# Substitutions in a nanobody against a bacterial P-II nitrogen regulator

The nanobody covers a helical surface of its target, a bacterial P-II family nitrogen regulator. Acidic side chains lie there alongside a methionine, a glutamine and several alanines.

Target sequence: MKKIEAVIKPFKIDDVKDALGEMGIDGMTITEVKGHGRQKGHTELYRGAEYVVDFVPKVKIEMVVSEERVEEAVQAICAAARTGKVGDGKIFISPVEQVIRIRTGERDQDAI

Starting nanobody: EVQLVESGGGLVQAGGSLRLSCVASGIDPDLDNMAWYRQPPGNERDWVATIAKKLILYADSVKGRFTVSRDNAKNTLYLQMNSLEPEDTATYYCWDSPNQIWGQGTLVTVSS

Modelled complex:
Amino acid sequence: MKKIEAVIKPFKIDDVKDALGEMGIDGMTITEVKGHGRQKGHTELYRGAEYVVDFVPKVKIEMVVSEERVEEAVQAICAAARTGKVGDGKIFISPVEQVIRIRTGERDQDAI
Amino acid sequence: EVQLVESGGGLVQAGGSLRLSCVASGIDPDLDNMAWYRQPPGNERDWVATIAKKLILYADSVKGRFTVSRDNAKNTLYLQMNSLEPEDTATYYCWDSPNQIWGQGTLVTVSS
């Protein structure tokens, strides 16, 4: 089993959710985050002073999938989240040793 | 009961083409949530392509060479395979996600 973490532009979250839902991937967690990367900072005014803001809002969506579904999920996220511009984000894939559904005690494949 | 029957496999030379068919039958066949997988000899089953309501997705290894499509009037899912390579040799399976069922598979052999 693998955990997929996708850091994406916030306005793309519904498109990604819809794409994954069409594939039968429904169990996901969303976290609001701020990212610093290759996007240039932008200028804001604060109490009449101008300064550069280096962090931008992003959304992290995470889920666990079986090994055979990883490439399918990655392709779906990429297709739904891509704009072609800086800041489209990244996908991180990591192994998961165990999954346990809290309600039922189901484990691993039965929990996802 | 939904049943899936693949056909169109055979022996083809490298660079050639084949079209696979998957005829779905049952009370409520839904071609919008189906996929093609393949199992190379001695290896695990790999994802090839998915067709969903708003998305068509391909594995990187087949992108640009393979095309999935459907004919709802015939309840048939197709996989057009062009520019075939010896590593495309596998048994190809049709998968219906809502009913969690596989077809029997059709063998594709690509010779050099």

The structures and binding outcomes described here are all predictions, with no experimental measurements behind them. Residues are numbered sequentially along each chain, not by an antibody scheme. Every substitution is in the binder, and each design is compared with the template, the best design so far.

## Design 1: p.Thr50Val and p.Leu57Arg

In the binder's CDR2 loop, Thr50 hydrogen-bonds to target Glu72, and Leu57 rests against target Gln75 and Ala76. What follows when they become valine and arginine?

Prediction: This is a far poorer predicted binder, with no reliable placement on the target. Valine cannot make the hydrogen bond and arginine may fit badly beside Ala76, but their effects are not separated.

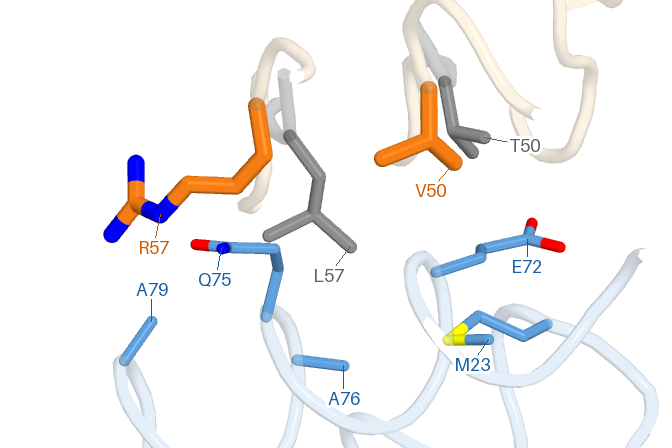
The p.Thr50Val and p.Leu57Arg sites, with old side chains gray, new ones orange, and target residues including Glu72, Gln75 and Ala76 blue. Each close-up shows one of several predicted models, with close polar atoms joined by dashes; some don't hold up in repeat predictions, and the text doesn't count them.

## Design 2: p.Lys53His and p.Tyr58Thr

CDR2 Lys53 has a backbone hydrogen bond with target Glu22, while Tyr58 grazes target Gln75. How do histidine and threonine compare?

Prediction: The pair is expected to reduce affinity sharply. No dependable binding mode emerges. Histidine, being mostly uncharged, may lose lysine's attraction to Glu22.

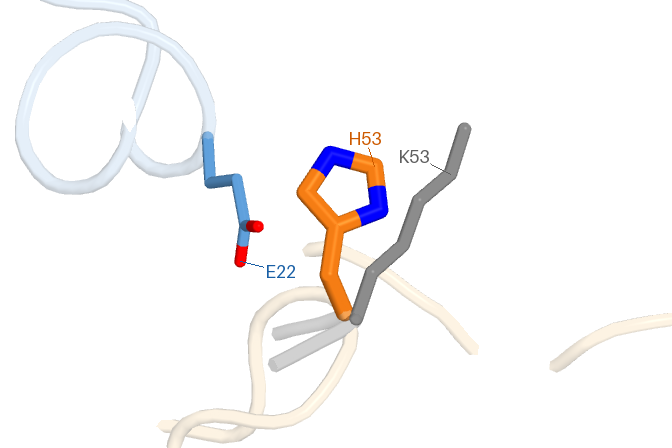
The p.Lys53His substitution near target Glu22, overlaid on the template's pose.

## Design 3: p.Lys53His and p.Leu57Tyr

What if histidine again replaces Lys53 beside target Glu22, while tyrosine replaces Leu57 against target Gln75 and Ala76?

Prediction: The design is predicted to bind much worse, and its position is uncertain. The lost charge, the bulky ring or both could be responsible.

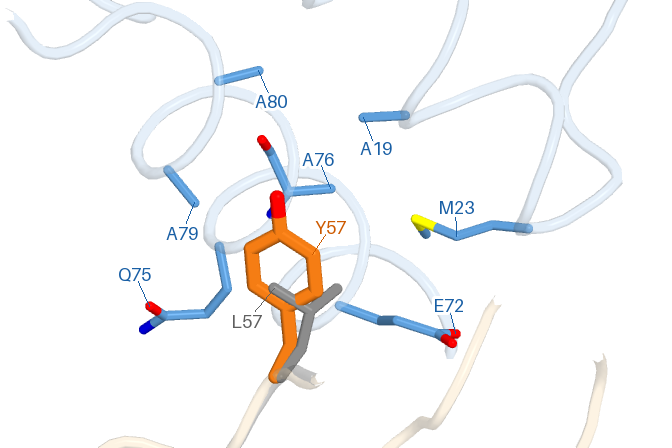
The p.Leu57Tyr substitution on the template's pose, near target Met23, Gln75 and Ala76.

## Design 4: p.Lys54Arg and p.Leu55Tyr

CDR2 Lys54 meets target Glu22 through packing and a backbone hydrogen bond, and Leu55 touches target Ala19. What do arginine and tyrosine do here?

Prediction: Together they are predicted to be strongly deleterious. The complex is too uncertain to assign contacts. Since charge is preserved, size or shape is the likelier problem.

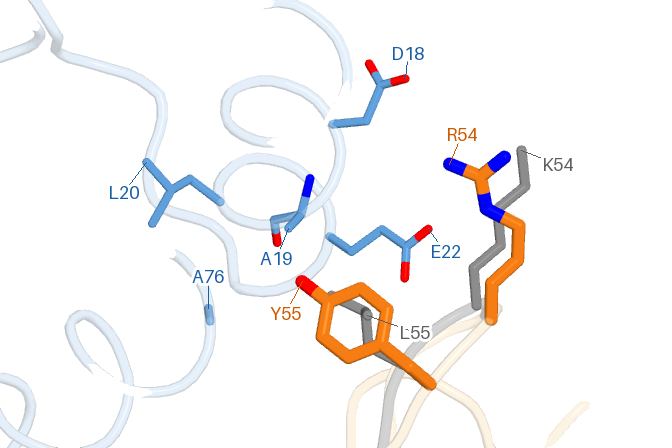
The p.Lys54Arg and p.Leu55Tyr substitutions on the template's pose, near target Asp18, Ala19 and Glu22.

## Design 5: p.Thr50Asp and p.Leu55Arg

Thr50 bonds to target Glu72, and Leu55 lies against target Ala19. How does binding respond to a charge at each position?

Prediction: The change is predicted to diminish binding greatly, leaving no well-defined complex. Aspartate probably repels Glu72, and arginine may suit a nonpolar contact poorly.

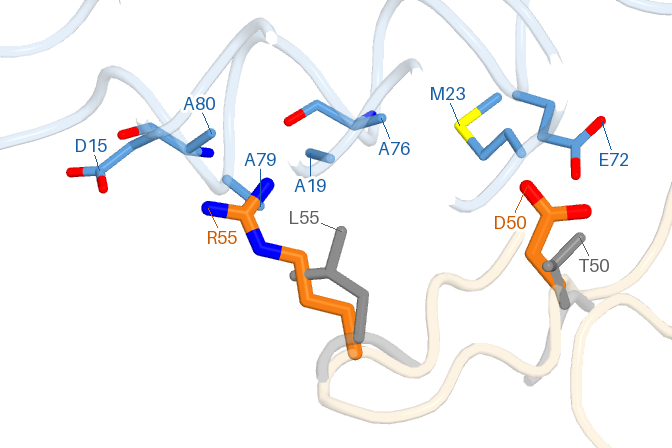
The p.Thr50Asp and p.Leu55Arg substitutions on the template's pose, near target Ala19, Met23 and Glu72.

## Design 6: p.Asn33Gly and p.Leu57Asp

Asn33 in CDR1 brushes target Glu22, while Leu57 covers target Gln75 and Ala76. What happens with glycine and aspartate?

Prediction: A much poorer predicted binder results, without a trustworthy orientation. Aspartate brings negative charge to an acidic surface, a plausible penalty, and glycine may loosen its loop.

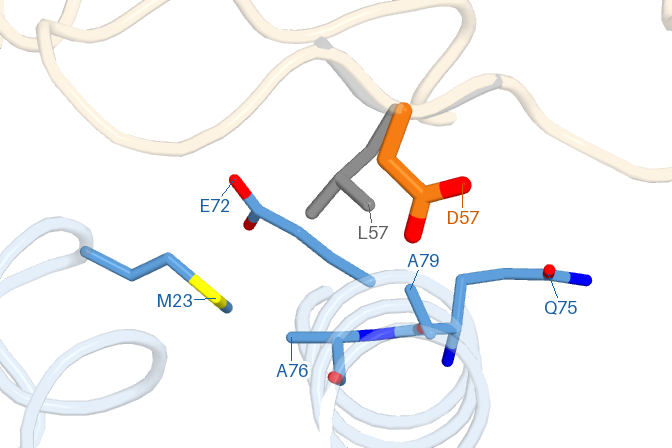
The p.Leu57Asp substitution on the template's pose, near target Glu72, Gln75 and Ala76.

## Design 7: p.Lys54Pro, p.Leu55Pro and p.Ser97Tyr

Lys54 and Leu55 contact target Glu22 and Ala19 respectively, and Ser97 in CDR3 just reaches target Met23. What comes of two prolines and a tyrosine?

Prediction: The combination is expected to reduce affinity greatly, and no clear interface is modelled. Proline restricts the backbone and lacks an amide hydrogen, so consecutive prolines may distort CDR2.

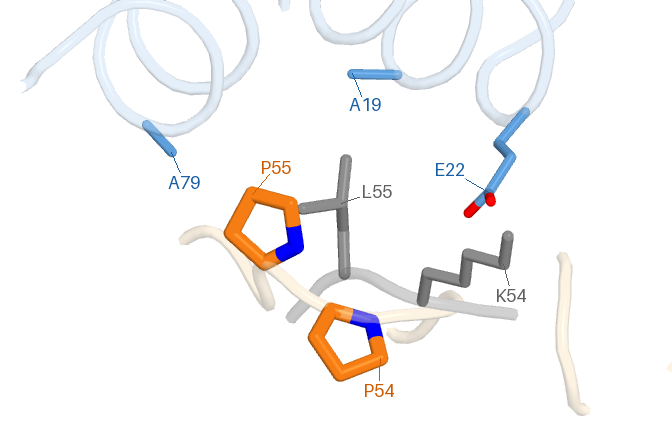
The p.Lys54Pro and p.Leu55Pro substitutions on the template's pose, near target Ala19, Glu22 and Ala79.

## Design 8: p.Thr50Lys and p.Ser97Val

Thr50 hydrogen-bonds to target Glu72, and Ser97 skims target Met23. How do lysine and valine fare?

Prediction: This design is predicted to bind far worse and has no settled placement. Lysine complements the nearby acids in charge but may be too long for this site.

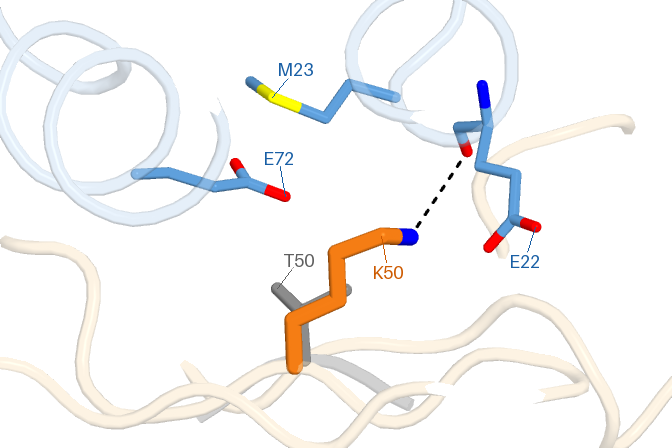
The p.Thr50Lys substitution with target Glu22, Met23 and Glu72.

## Design 9: p.Leu57Ile, p.Tyr58Phe and p.Ser97Tyr

Leu57 sits on target Gln75 and Ala76, while Tyr58 and Ser97 lightly touch target Gln75 and Met23 respectively. What comes of isoleucine, phenylalanine and tyrosine?

Prediction: The combination is expected to enhance affinity, and it becomes the template.

Ile57 keeps leucine's contacts and adds target Met23. Tyr97 lies against target Met23 and Glu72 and hydrogen-bonds to the latter, while Phe58 stays marginal. Binder framework residue Tyr37 also gains a hydrogen bond to Glu72. At target Glu22, binder Asn33 gains a hydrogen bond and Lys53 gains packing, although Lys54 loses its backbone bond. Fuller coverage of Met23 and Glu72 probably explains the gain, but no single substitution can be credited.

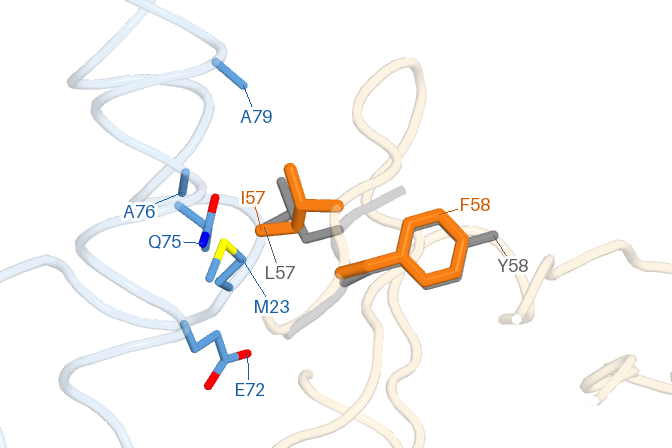
The p.Leu57Ile and p.Tyr58Phe substitutions with target Met23, Gln75 and Ala76.

## Design 10: p.Ala52Thr and p.Lys53Arg

CDR2 Ala52 scarcely reaches target Glu22, whereas Lys53 now lies against it and forms a salt bridge. What do threonine and arginine change?

Prediction: The pair is predicted to be beneficial and is carried forward.

Thr52 presses against Glu22 and hydrogen-bonds to it, and Arg53 keeps the salt bridge. Binder Asn33 trades its hydrogen bond to Glu22 for packing, Thr50 reaches target Met23, and Lys54 forms a salt bridge with target Asp18. A closer fit of CDR2 to this acidic stretch is a likely reason.

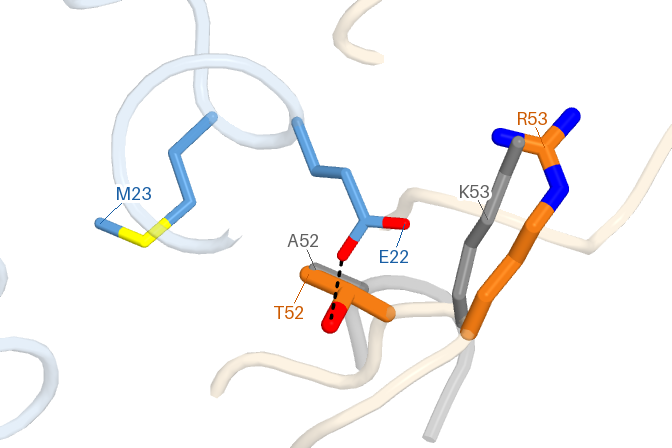
The p.Ala52Thr and p.Lys53Arg substitutions with target Glu22 and Met23.

## Design 11: p.Leu31Glu and p.Asn33Ala

In CDR1, Leu31 has no consistent target contact, and Asn33 rests on target Glu22. How do glutamate and alanine compare?

Prediction: This is a better predicted binder and the new template.

Ala33 retains the Glu22 contact, while Glu31 only grazes that residue. In CDR2, Thr52 gains target Met23, Leu55 gains target Ala80, and Arg53 adds a backbone hydrogen bond with Glu22. The hydrogen bonds from Thr50 and Thr52 disappear, as does the Lys54 salt bridge. The smaller residue 33 may let CDR2 settle into better nonpolar packing, though the contacts leave Glu31's role unexplained.

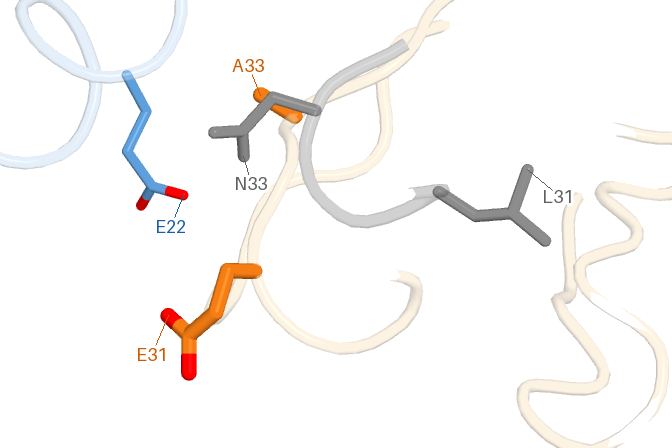
The p.Leu31Glu and p.Asn33Ala substitutions with target Glu22.

## Design 12: p.Thr52Val, p.Leu55Met and p.Phe58Leu

Thr52 contacts target Glu22 and Met23, Leu55 now lies on target Ala79 and Ala80, and Phe58 brushes target Gln75. What follows from valine, methionine and leucine?

Prediction: These modest chemical changes are predicted to diminish binding severely. No credible arrangement emerges to explain why. Loss of threonine's hydroxyl or of leucine's branched shape could matter.

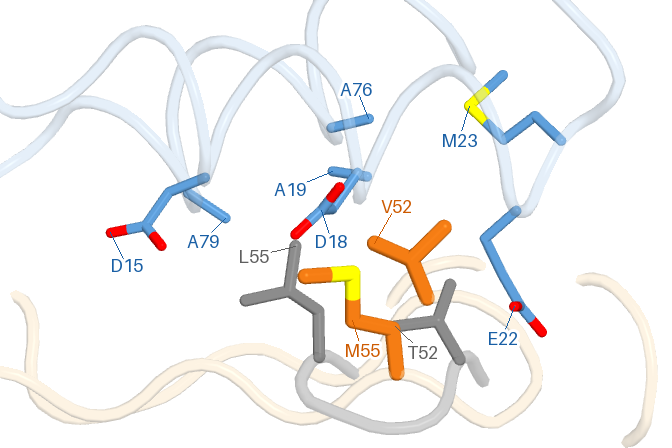
The p.Thr52Val and p.Leu55Met substitutions with target Ala19, Glu22, Met23 and Ala79.

## Design 13: p.Leu55Ala and p.Ile57Val

Leu55 covers target Ala79 and Ala80, and Ile57 spans target Met23, Gln75 and Ala76. What is the effect of shortening both?

Prediction: The design is predicted to bind much worse. Ala55 makes no lasting contact, Val57 keeps only Gln75, and binder Thr52 loses Met23. Polar bonds return from Thr50 to target Glu72 and from Lys54 to target Asp18, but apparently cannot replace the lost hydrophobic packing.

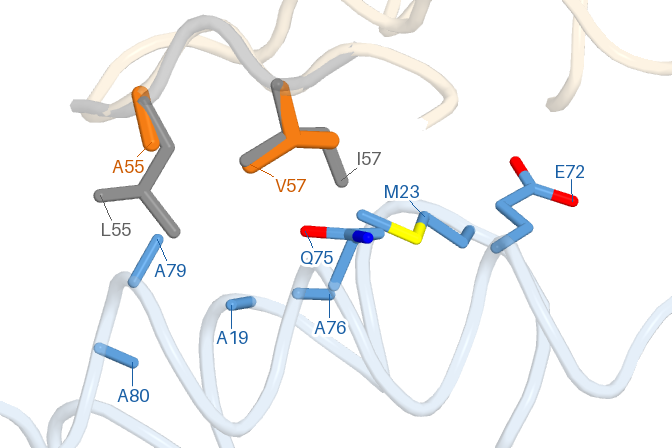
The p.Leu55Ala and p.Ile57Val substitutions with target Met23, Gln75, Ala76, Ala79 and Ala80.

## Design 14: p.Glu31Ala and p.Ile57Thr

Glu31 is at the fringe of target Glu22, while Ile57 meets target Met23, Gln75 and Ala76. How do alanine and threonine fare?

Prediction: The pair is expected to reduce affinity. Ala31 stays peripheral, Thr57 touches only Gln75, and binder Thr52 loses Met23. Like valine, threonine seems too short to fill isoleucine's space.

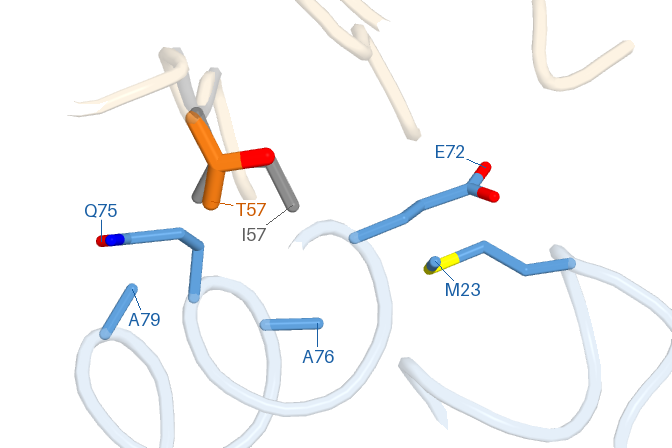
The p.Ile57Thr substitution with target Met23, Gln75 and Ala76.

## Design 15: p.Ile57Leu and p.Tyr97Pro

Ile57 and Tyr97 both touch target Met23, and Tyr97 also lies against target Glu72 and hydrogen-bonds to it. What happens with leucine and proline?

Prediction: This is a poorer predicted binder. Leu57 holds target Gln75 and Ala76 but misses Met23, while Pro97 keeps Met23 and loses Glu72. Binder Thr50 switches from Met23 to Glu72, Thr52 loses its packing, and Ala33 gains Met23. The result suggests that isoleucine's shape, tyrosine's reach or both matter.

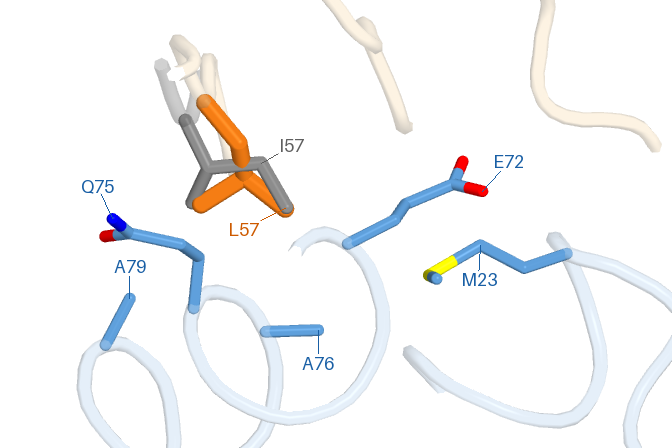
The p.Ile57Leu substitution with target Met23, Glu72, Gln75 and Ala76.

## Design 16: p.Glu31Leu and p.Thr52His

Glu31 skims target Glu22, and Thr52 sits against target Glu22 and Met23. What do leucine and histidine do here?

Prediction: They are predicted to be strongly deleterious, leaving the binding mode unresolved. Earlier templates accommodate Leu31, so crowding by the histidine ring is the likelier cause.

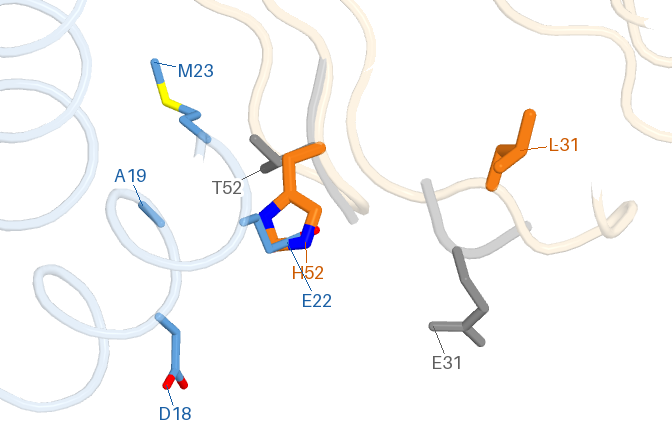
The p.Glu31Leu and p.Thr52His substitutions on the template's pose, near target Glu22 and Met23.

## Design 17: p.Leu55Arg and p.Phe58Ser

Leu55 rests on target Ala79 and Ala80, and Phe58 just reaches target Gln75. How does binding respond to arginine and serine?

Prediction: The change is expected to reduce affinity markedly. Arg55 leaves those alanines for target Ala19 and a salt bridge with target Glu22, while Ser58 remains marginal. Binder Thr50, Thr52 and Lys54 gain polar bonds, but Ala33 loses Glu22, Thr52 loses target Met23, and Arg53 loses its backbone bond. The new charge pairs seem a poor trade for the template's packing.

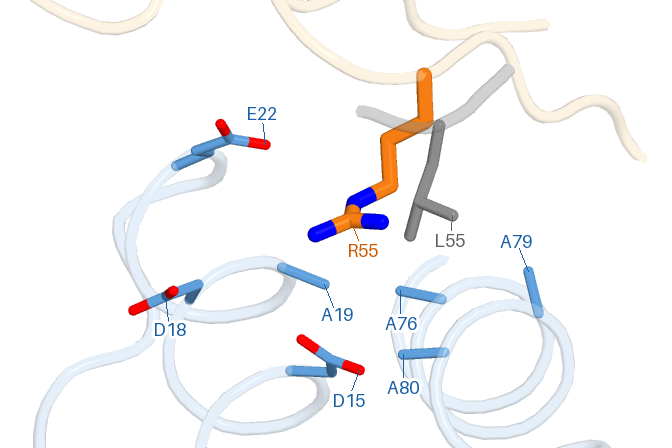
The p.Leu55Arg substitution with target Ala19, Glu22, Ala79 and Ala80.

## Design 18: p.Arg53Lys, p.Leu55Val and p.Ala59Ile

Arg53 engages target Glu22 through packing, a backbone hydrogen bond and a salt bridge. Leu55 covers target Ala79 and Ala80, and CDR2 Ala59 grazes target Glu71. What follows from lysine, valine and isoleucine?

Prediction: The design is predicted to bind worse. Lys53 loses only the salt bridge, Val55 keeps both alanines and adds target Ala19, and Ile59 stays peripheral. Binder Asp60 loses its backbone bond with Glu71. These losses may outweigh a regained Thr52 hydrogen bond and new Lys54 contacts with target Asp15 and Asp18.

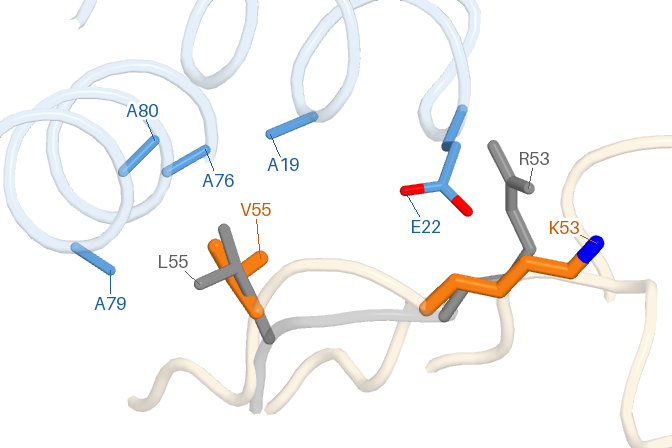
The p.Arg53Lys and p.Leu55Val substitutions with target Ala19, Glu22, Ala79 and Ala80.

## Design 19: p.Leu55Phe and p.Tyr97Gln

Leu55 contacts target Ala79 and Ala80, while Tyr97 spans target Met23 and Glu72. How do phenylalanine and glutamine compare?

Prediction: The pair is predicted to diminish binding. Phe55 shifts to target Ala19, Glu22 and Met23, and Gln97 retains only Met23. Among other shifts, binder Tyr37 loses its hydrogen bond to Glu72 as Thr50 moves there from Met23. Uncovering Ala79 and Ala80 and losing the tyrosine bonds may both contribute.

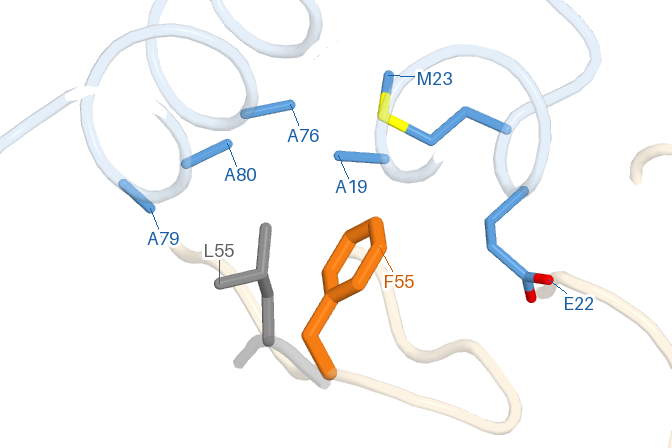
The p.Leu55Phe substitution with target Ala19, Glu22, Met23, Ala79 and Ala80.

## The combined substitutions

Design 11 is the best overall, predicted to bind far better than the starting nanobody and with a confidently modelled interface. It carries p.Leu31Glu, p.Asn33Ala, p.Ala52Thr, p.Lys53Arg, p.Leu57Ile, p.Tyr58Phe and p.Ser97Tyr.

Final sequence: EVQLVESGGGLVQAGGSLRLSCVASGIDPDEDAMAWYRQPPGNERDWVATITRKLIIFADSVKGRFTVSRDNAKNTLYLQMNSLEPEDTATYYCWDYPNQIWGQGTLVTVSS

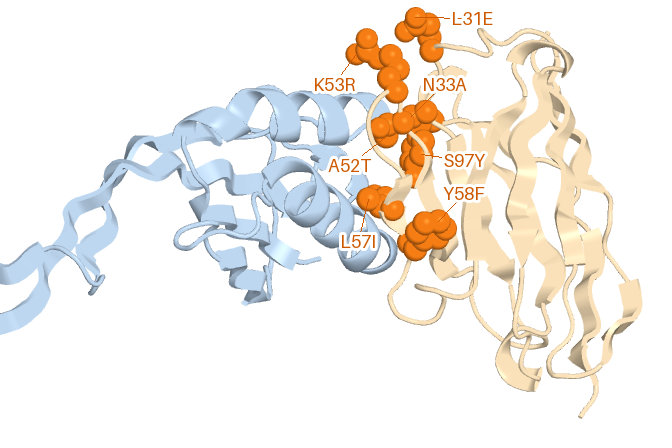
The whole final complex, with the target pale blue, the binder pale orange and side chains that differ from the start as orange spheres.

## What this target wants from a binder

The predictions favor close nonpolar packing on target Met23, Ala76, Ala79 and Ala80, flanked by polar partners for target Glu22 and Glu72. Because the substitutions come in groups, preferences at single positions remain inferences.

On the binder, branched aliphatic side chains suit the nonpolar patch, with leucine favored at 55 and isoleucine at 57. Compact Ala33, Thr50 and Thr52 fit around target Glu22 and Met23. Arg53 supplies the salt bridge to Glu22, while Tyr97 covers Met23 and joins Tyr37 in bonding to Glu72. The unvaried framework also contributes: Trp47 lies across target Glu71, Glu72 and Gln75, and Asp60 and Lys63 hydrogen-bond to Gln75.

The predictions disfavor designs with charge at binder positions 50, 55 or 57, rings at 52, 53, 55 or 57, shorter side chains at 55 or 57, or prolines at 54 and 55. Although this surface is acidic, extra salt bridges are not predicted to make up for lost hydrophobic fit.